Refining a nanobody against an HxlR-type helix-turn-helix protein

The nanobody covered a largely helical surface of its target, an HTH hxlR-type domain-containing protein from the Bacteroidota/Chlorobiota group. That surface combined a patch of aliphatic and aromatic side chains with a neighboring stretch of acidic and polar residues and part of a loop. All the structures and outcomes described here came from computation, and none was checked at the bench.

Target sequence: MFVCSPETCPVTYTTSIIGGRWKPIIIYLISEGICRFGDMQRSMPLITKTMLTQELRDLERNGIIHRQVFAEIPPRVEYSLTDWGKKTLPVLQAMAVWGNEFRAKQ

Starting nanobody: EVQLVESGGGLVQPGGSLRLSCVGSGRDISDLRMGWYRQAPGQEPEFLARILPGGFTKYADSVKGRFTISRDLAKSTVYLQMDYLKPEDTAVYYCNAQEWFSPPLAWGQGTQVTVSS

This is the structural model for those sequences.
Amino acid sequence: MFVCSPETCPVTYTTSIIGGRWKPIIIYLISEGICRFGDMQRSMPLITKTMLTQELRDLERNGIIHRQVFAEIPPRVEYSLTDWGKKTLPVLQAMAVWGNEFRAKQ
Amino acid sequence: EVQLVESGGGLVQPGGSLRLSCVGSGRDISDLRMGWYRQAPGQEPEFLARILPGGFTKYADSVKGRFTISRDLAKSTVYLQMDYLKPEDTAVYYCNAQEWFSPPLAWGQGTQVTVSS
Repeated sequence: MFVCSPETCPVTYTTSIIGGRWKPIIIYLISEGICRFGDMQRSMPLITKTMLTQELRDLERNGIIHRQVFAEIPPRVEYSLTDWGKKTLPVLQAMAVWGNEFRAKQ
Repeated sequence: EVQLVESGGGLVQPGGSLRLSCVGSGRDISDLRMGWYRQAPGQEPEFLARILPGGFTKYADSVKGRFTISRDLAKSTVYLQMDYLKPEDTAVYYCNAQEWFSPPLAWGQGTQVTVSS
């Protein structure tokens, strides 16, 4: 009997929520106050609008970020980290430390 | 490896202005988060300002409106313009460089700013 599968493994579950090519970068940018779609896109010139839209939707669906619409003309939309989103930062920082050490040794 | 050298500190009267410079070498600073901090004797370092690779700035509340961070990528230099200086601004000022999520890659040696009449 397996103790850990993709659905029950905490590490696999974590990477399914905040892993991938763009989600860690998006979380970082929002944590630094880059909270509008256009500003995020300018900070990540290789991301397409379609990909950024999908990545933000996924993070919102999973409760990592909060999307707020301010009633203006045109409407202003801002993203922020939820309480759970803020708790991802130490995890991503640990991954960065490991990744930098591993890359330096290759 | 990035190396940072601060300059521009000195003695100035209250209400005066100074512009600090942080020259980076060994690596292109355009892809780095660059920050300014200060430390007075016997106190913890205080964050002042930082600029991200995309040019987005952030300031500590204590200096917002008085200090301005900027950069000149052609000269590999980050600046801290300090206006309306007060005796409380007396400290050693440091710049640093940092990559995503990582601890700072480098710190400068510091430059002394003294504000007194």

Residues are numbered sequentially along each chain, not by an antibody scheme. In the starting model, the binder's Arg33 in CDR1 and Arg50 in CDR2 formed salt bridges with target Glu32, while Leu52 and Phe56 of CDR2 lay against target Ile34. From CDR3, Trp100 and Phe101 both met target Tyr28, and Ser102 hydrogen-bonded to target Asn100. Each candidate was made from, and compared with, the best design up to that point, called the baseline.

1. W100P, in CDR3, ranked better than the starting design and became the baseline. The tryptophan had spread across Ile25, Tyr28 and Leu29 of the target, whereas the proline kept only Tyr28, so added contact could not explain the gain. Proline restricts the backbone, and it may have held the loop in a shape that suited the site. The binder's neighboring Phe101 now also reached target Ile27.

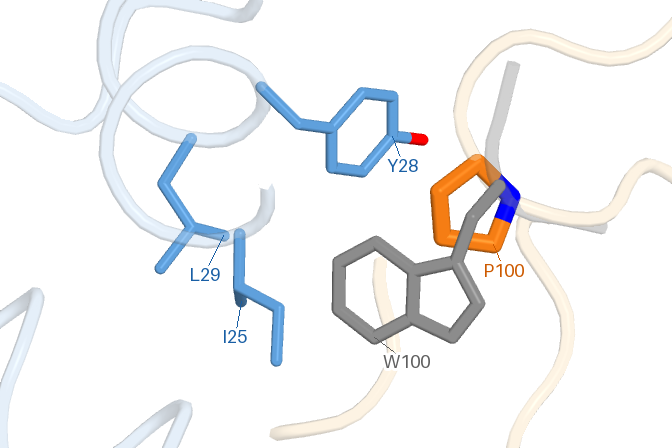
W100P beside target Ile25, Tyr28 and Leu29, with the old side chain in gray, the new one in orange and the target's residues in blue. Here and below, any dashes link polar atoms that lie close in one sampled model; the text counts only contacts that most of the models share.

2. F101W, at the next CDR3 position, was predicted to be severely damaging and was dropped. The phenylalanine had sat among target Pro24, Ile27, Tyr28, Leu92 and Gln93, a mostly nonpolar pocket between helices. With tryptophan, the model could no longer place the binder reliably. The larger indole was probably a poor fit for the space, although there were no dependable contacts to confirm this.

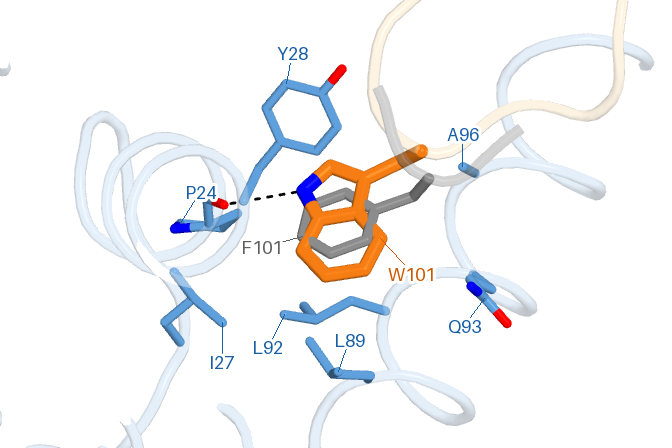
F101W with target Pro24, Ile27, Tyr28, Leu89, Leu92, Gln93 and Ala96.

3. L52F in CDR2, together with P100F in CDR3, ranked worse and was not kept. The binder's Phe52 added target Tyr28 to the leucine's contacts with Glu32 and Ile34, and its Phe100 recovered target Ile25 and Leu29. New polar links joined binder Arg33 to target Tyr28, the binder's Pro53 backbone to target Ser43, and binder Lys58 to target Glu32. Against these gains, binder Arg50 lost its hydrogen bond to the target's Glu32 backbone. That loss, or the removal of the proline, may have outweighed the extra contacts, but the two changes could not be judged separately.

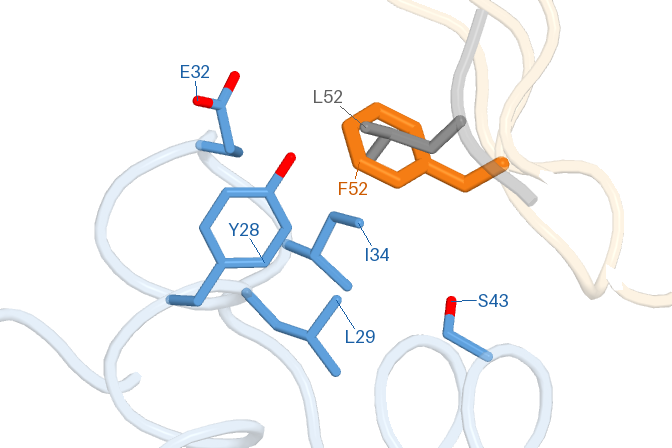
L52F with target Tyr28, Leu29, Glu32, Ile34 and Ser43.

4. The CDR2 pair P53D and F56G ranked far worse, leaving the baseline as it was. The binder's Pro53 had only grazed target Ser43, while its Phe56 had rested on target Ile34 and Asp39. No trustworthy complex emerged for this candidate. Glycine removed the aromatic cover from the isoleucine, and aspartate put a negative charge on a loop facing target Asp39. Both changes would also be expected to loosen the backbone, and either could have been responsible.

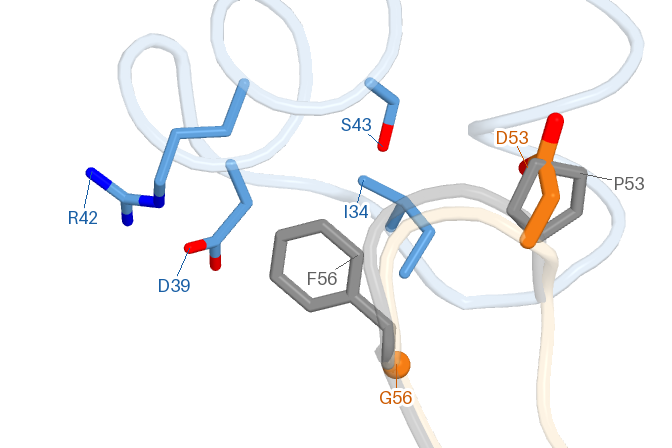
F56G and P53D with target Ile34, Asp39, Arg42 and Ser43.

5. F56L in CDR2 and F101L in CDR3 were together predicted to be very harmful, and both were discarded. One phenylalanine had covered target Ile34 and Asp39, and the other had occupied the pocket by target Tyr28 and Leu92. With both replaced, the binder's position became uncertain. Leucine is hydrophobic but smaller and branched, so greasiness alone apparently could not stand in for both flat rings at once.

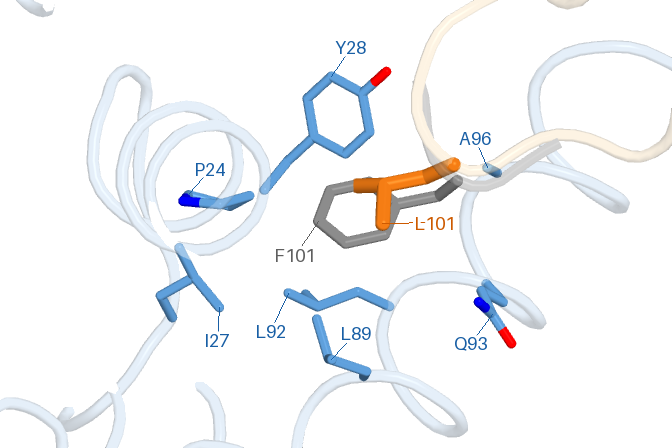
F101L with target Pro24, Ile27, Tyr28, Leu89, Leu92, Gln93 and Ala96.

6. R33K in CDR1, combined with E99L in CDR3, was predicted to be advantageous, and both changes entered the baseline. The lysine preserved the arginine's salt bridge with target Glu32 and also packed against that residue. The binder's Glu99 had paired with target Arg103, whereas the leucine only brushed target Asn100 and Arg103. That ion pair was evidently dispensable in this combination, perhaps because exposed charges are already well served by water. Which change supplied the benefit remained open.

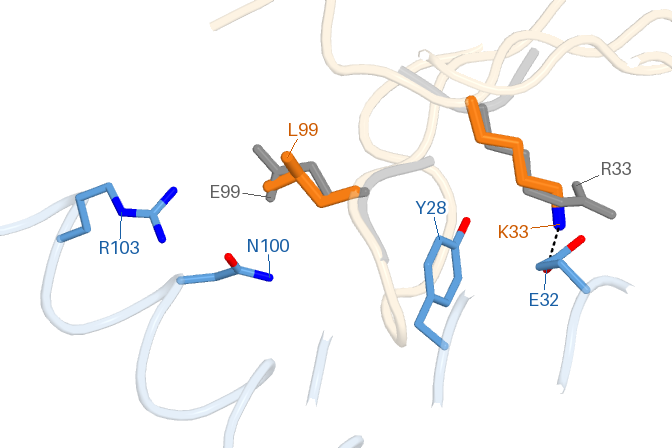
R33K and E99L with target Tyr28, Glu32, Asn100 and Arg103.

7. With L52Y and F56R, both in CDR2, the candidate ranked far worse and was set aside. Locally the chemistry looked reasonable. The binder's Tyr52 kept the leucine's packing and hydrogen-bonded to target Glu32, while its Arg56 stayed on target Ile34 and formed a salt bridge with Asp39, though it lost the phenylalanine's contact with target Arg42. Binder Lys33 and the Pro53 backbone also gained hydrogen bonds, to target Tyr28 and Ser43 respectively. However, binder Arg50 let go of the target's Glu32 backbone, and binder Phe101 came away from target Pro24. These distant losses suggested that the nanobody had shifted, at a cost the new polar contacts did not repay.

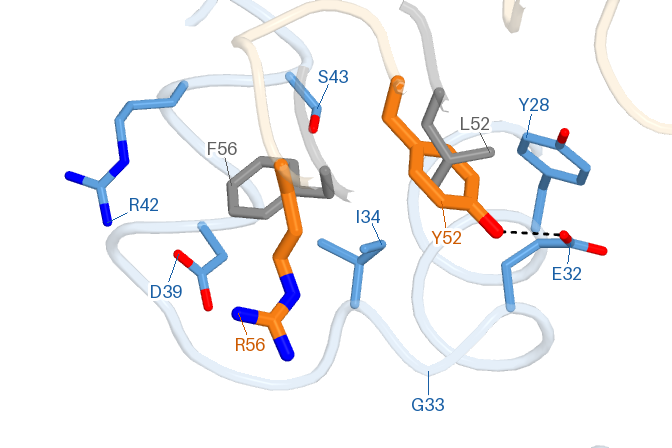
F56R and L52Y with target Tyr28, Glu32, Gly33, Ile34, Asp39, Arg42 and Ser43.

8. L52Y in CDR2, this time with F101S in CDR3, was predicted to be highly damaging, and the baseline stood. The leucine had lain on target Glu32 and Ile34 and the phenylalanine in the pocket between the helices, but the candidate gave no credible binding arrangement. A small, polar serine would leave that pocket largely empty. This was the likelier cause, since tyrosine at 52 had allowed a defined complex in the previous candidate, though the serine was not tested alone.

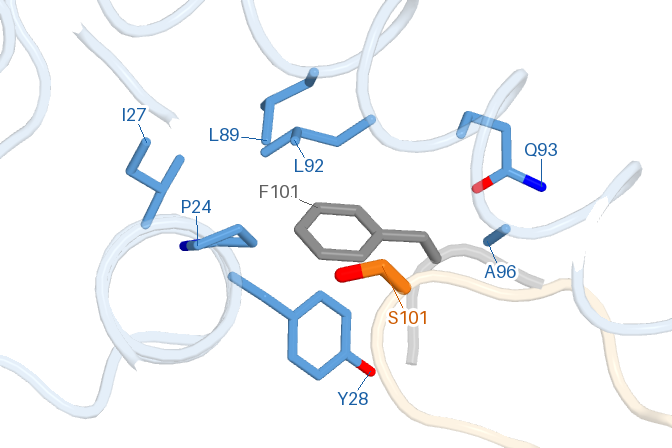
F101S with target Pro24, Ile27, Tyr28, Leu89, Leu92, Gln93 and Ala96.

9. S102P, a single change in CDR3, ranked far worse and went no further. The serine had hydrogen-bonded to target Asn100, and with proline the model failed to settle on a docking position. Proline has neither a hydroxyl nor a backbone NH to offer. It would also sit directly before the binder's Pro103 and Pro104, and such a stiff run may have pulled its Phe101 out of position.

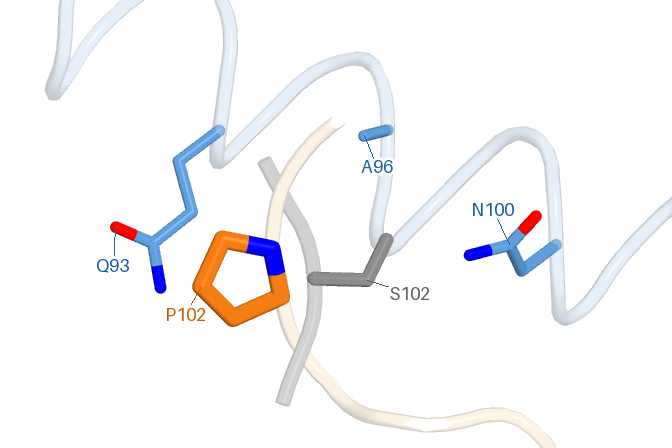
S102P with target Gln93, Ala96 and Asn100.

10. D31N in CDR1 and G54A in CDR2 ranked far better as a pair and were carried forward. Neither aspartate nor asparagine at binder position 31 made a persistent contact with the target. At 54, glycine had just skimmed target Arg42 and Ser43, whereas alanine settled against Ser43. The methyl group may have filled a small gap and steadied the loop, and removing a negative charge may have eased the approach to an acidic patch. So modest a difference in contacts did not fully explain the size of the gain, and neither change could be credited alone.

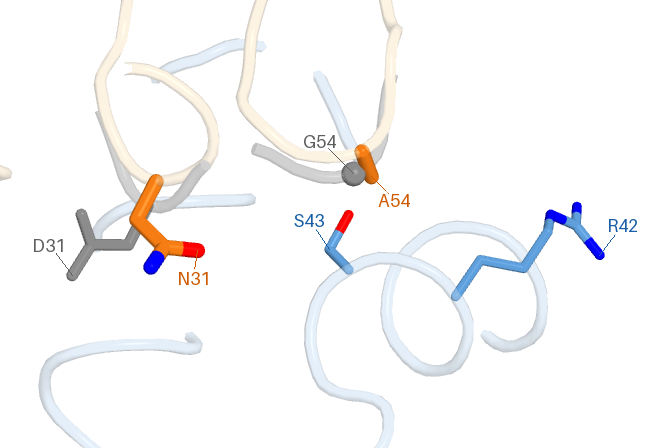
G54A and D31N with target Arg42 and Ser43.

11. K33N in CDR1 with S102T in CDR3 was predicted to be very harmful, so neither was retained. The asparagine gave up the lysine's salt bridge and packing with target Glu32 for a hydrogen bond to target Tyr28. The threonine, despite its hydroxyl, lost the bond to target Asn100 and leaned on target Ala96 instead. Elsewhere, the binder's Arg50 lost the target's Glu32 backbone, its Leu52 lost target Ile34, and its Phe101 lost target Ile27. Disturbing polar anchors on both sides of the site seemed to have loosened the packing as well.

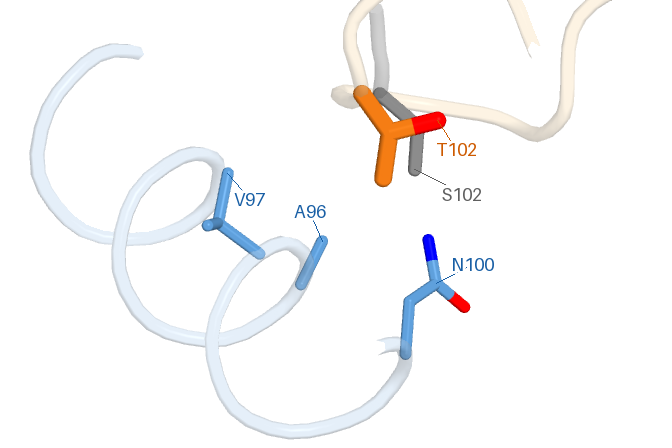
S102T with target Ala96, Val97 and Asn100.

12. On its own, R50N in CDR2 ranked worse, and the arginine stayed. It had held target Glu32 through both a salt bridge and a hydrogen bond to the backbone, while the shorter, neutral asparagine hardly reached that residue. With no accompanying change, this was the most direct evidence that length and positive charge were useful here.

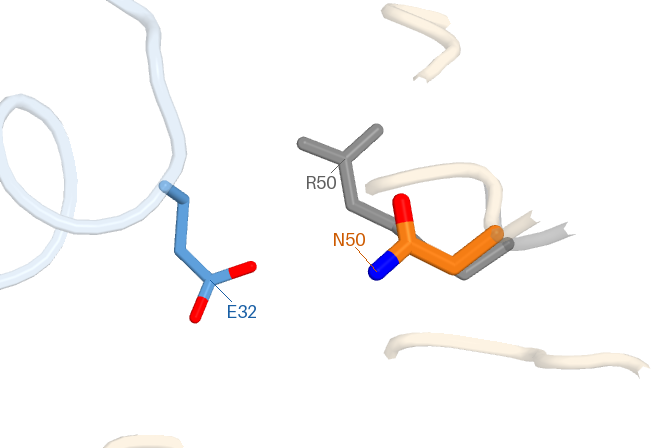
R50N with target Glu32.

13. F101M in CDR3 was predicted to be harmful and was not adopted. Methionine kept the contacts with target Tyr28, Leu92 and Gln93 and picked up Leu89, but it lost Pro24 and Ile27. A flexible chain could evidently enter the pocket, yet it seemed unable to span it as the ring did.

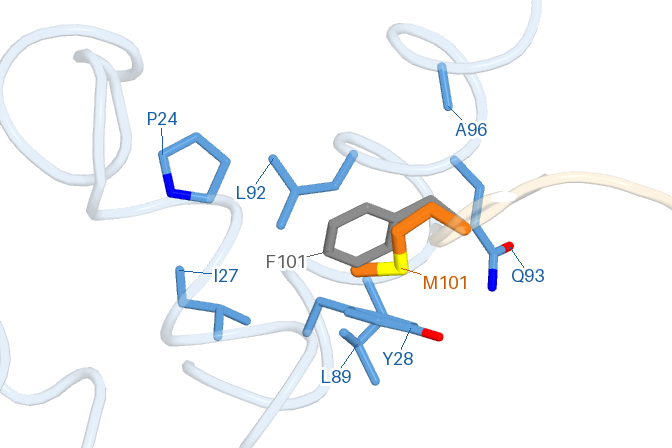
F101M with target Pro24, Ile27, Tyr28, Leu89, Leu92, Gln93 and Ala96.

14. The adjacent CDR3 changes P100S and F101W ranked far worse, and the baseline was unchanged. Serine still touched target Tyr28, as proline had. This time the tryptophan could be placed, hydrogen-bonding to the target's Pro24 backbone and packing against its Ile27, Tyr28, Leu89, Leu92 and Ala96, though no longer against Pro24 or Gln93. These contacts did not explain the outcome. Strain from the bulky ring would agree with the earlier F101W result, and losing the proline's rigidity may have added to it.

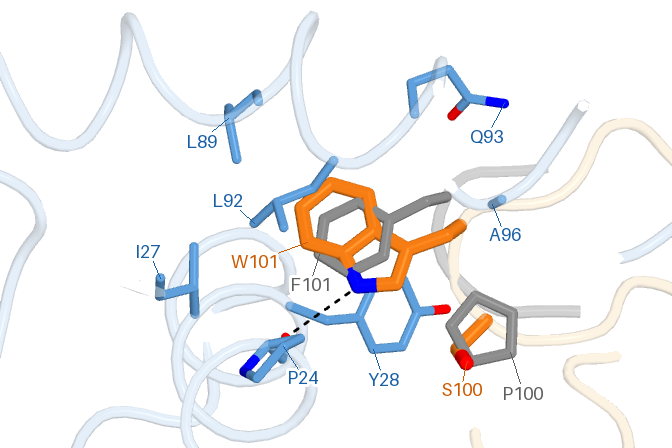
F101W and P100S with target Pro24, Ile27, Tyr28, Leu89, Leu92, Gln93 and Ala96.

15. F101Y in CDR3 was predicted to be tolerated, ranking about level with the baseline, which kept its phenylalanine. Tyrosine preserved the packing on target Pro24, Tyr28, Leu92 and Gln93, lost Ile27, and added hydrogen bonds to the target backbone at Pro24 and Tyr28. The shared six-membered ring appeared to be what counted, and the new bonds may only have offset the cost of burying a hydroxyl.

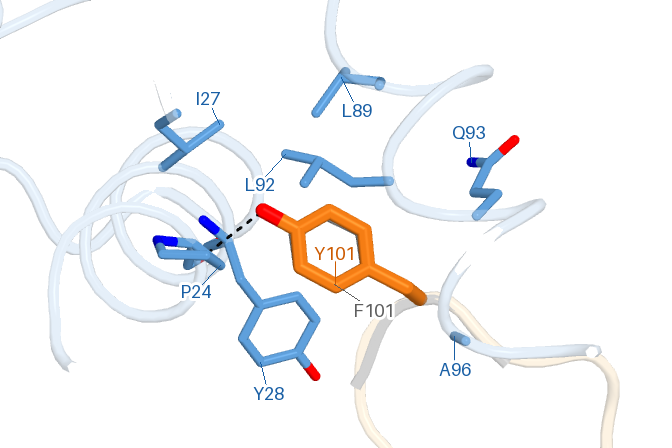
F101Y with target Pro24, Ile27, Tyr28, Leu89, Leu92, Gln93 and Ala96.

16. F101L and S102N, side by side in CDR3, ranked worse and were left out. Leucine reached target Tyr28, Leu92 and Gln93 but, like methionine, missed Pro24 and Ile27. Asparagine, like threonine, rested on target Ala96 without the serine's hydrogen bond to target Asn100. Either loss could have contributed to the decline.

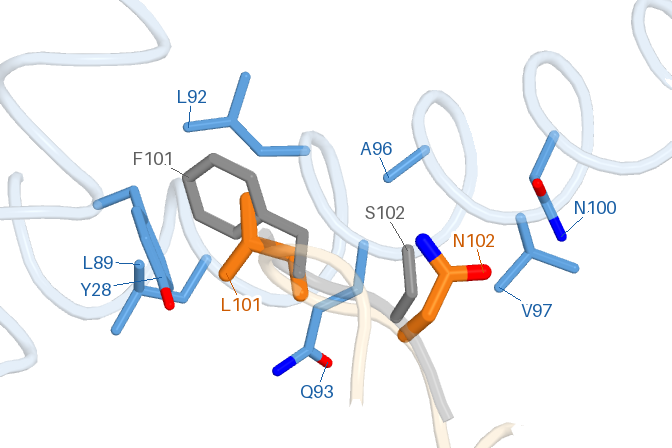
F101L and S102N with target Tyr28, Leu89, Leu92, Gln93, Ala96, Val97 and Asn100.

The best design overall was candidate 10, which carried D31N, R33K, G54A, E99L and W100P. It ranked far better than the starting nanobody, and its interface was predicted with confidence.

Final nanobody: EVQLVESGGGLVQPGGSLRLSCVGSGRDISNLKMGWYRQAPGQEPEFLARILPAGFTKYADSVKGRFTISRDLAKSTVYLQMDYLKPEDTAVYYCNAQLPFSPPLAWGQGTQVTVSS

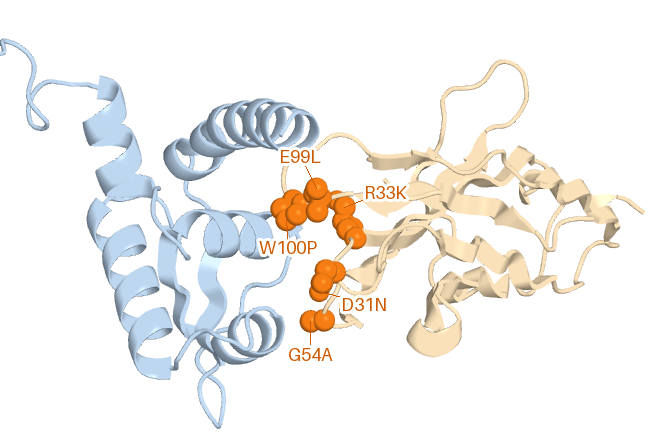
The whole final complex, with the target in pale blue, the binder in pale orange and the side chains that differ from the start as orange spheres.

For this target, the predictions favored a six-membered aromatic ring at binder position 101, either phenylalanine or tyrosine, in the pocket formed by target Pro24, Ile27, Tyr28, Leu92 and Gln93. They favored proline at binder position 100, against target Tyr28, and serine at 102, bonded to target Asn100. Target Glu32 was best met by long, positive side chains, with Arg50 and Lys33 in the preferred binder. Binder Leu52 and Phe56 provided nonpolar cover for target Ile34, and a small Ala54 fitted against target Ser43. The evidence for positions 33, 52, 54 and 56, like that for the binder's Asn31 and Leu99, came only from paired changes.

The predictions argued against tryptophan or nonaromatic residues at binder position 101, against replacing Ser102, especially with proline, and against short, neutral side chains opposite target Glu32. They also disfavored extra bulk or new polar contacts in CDR2 when these came at the expense of the hydrogen bond between binder Arg50 and the target backbone.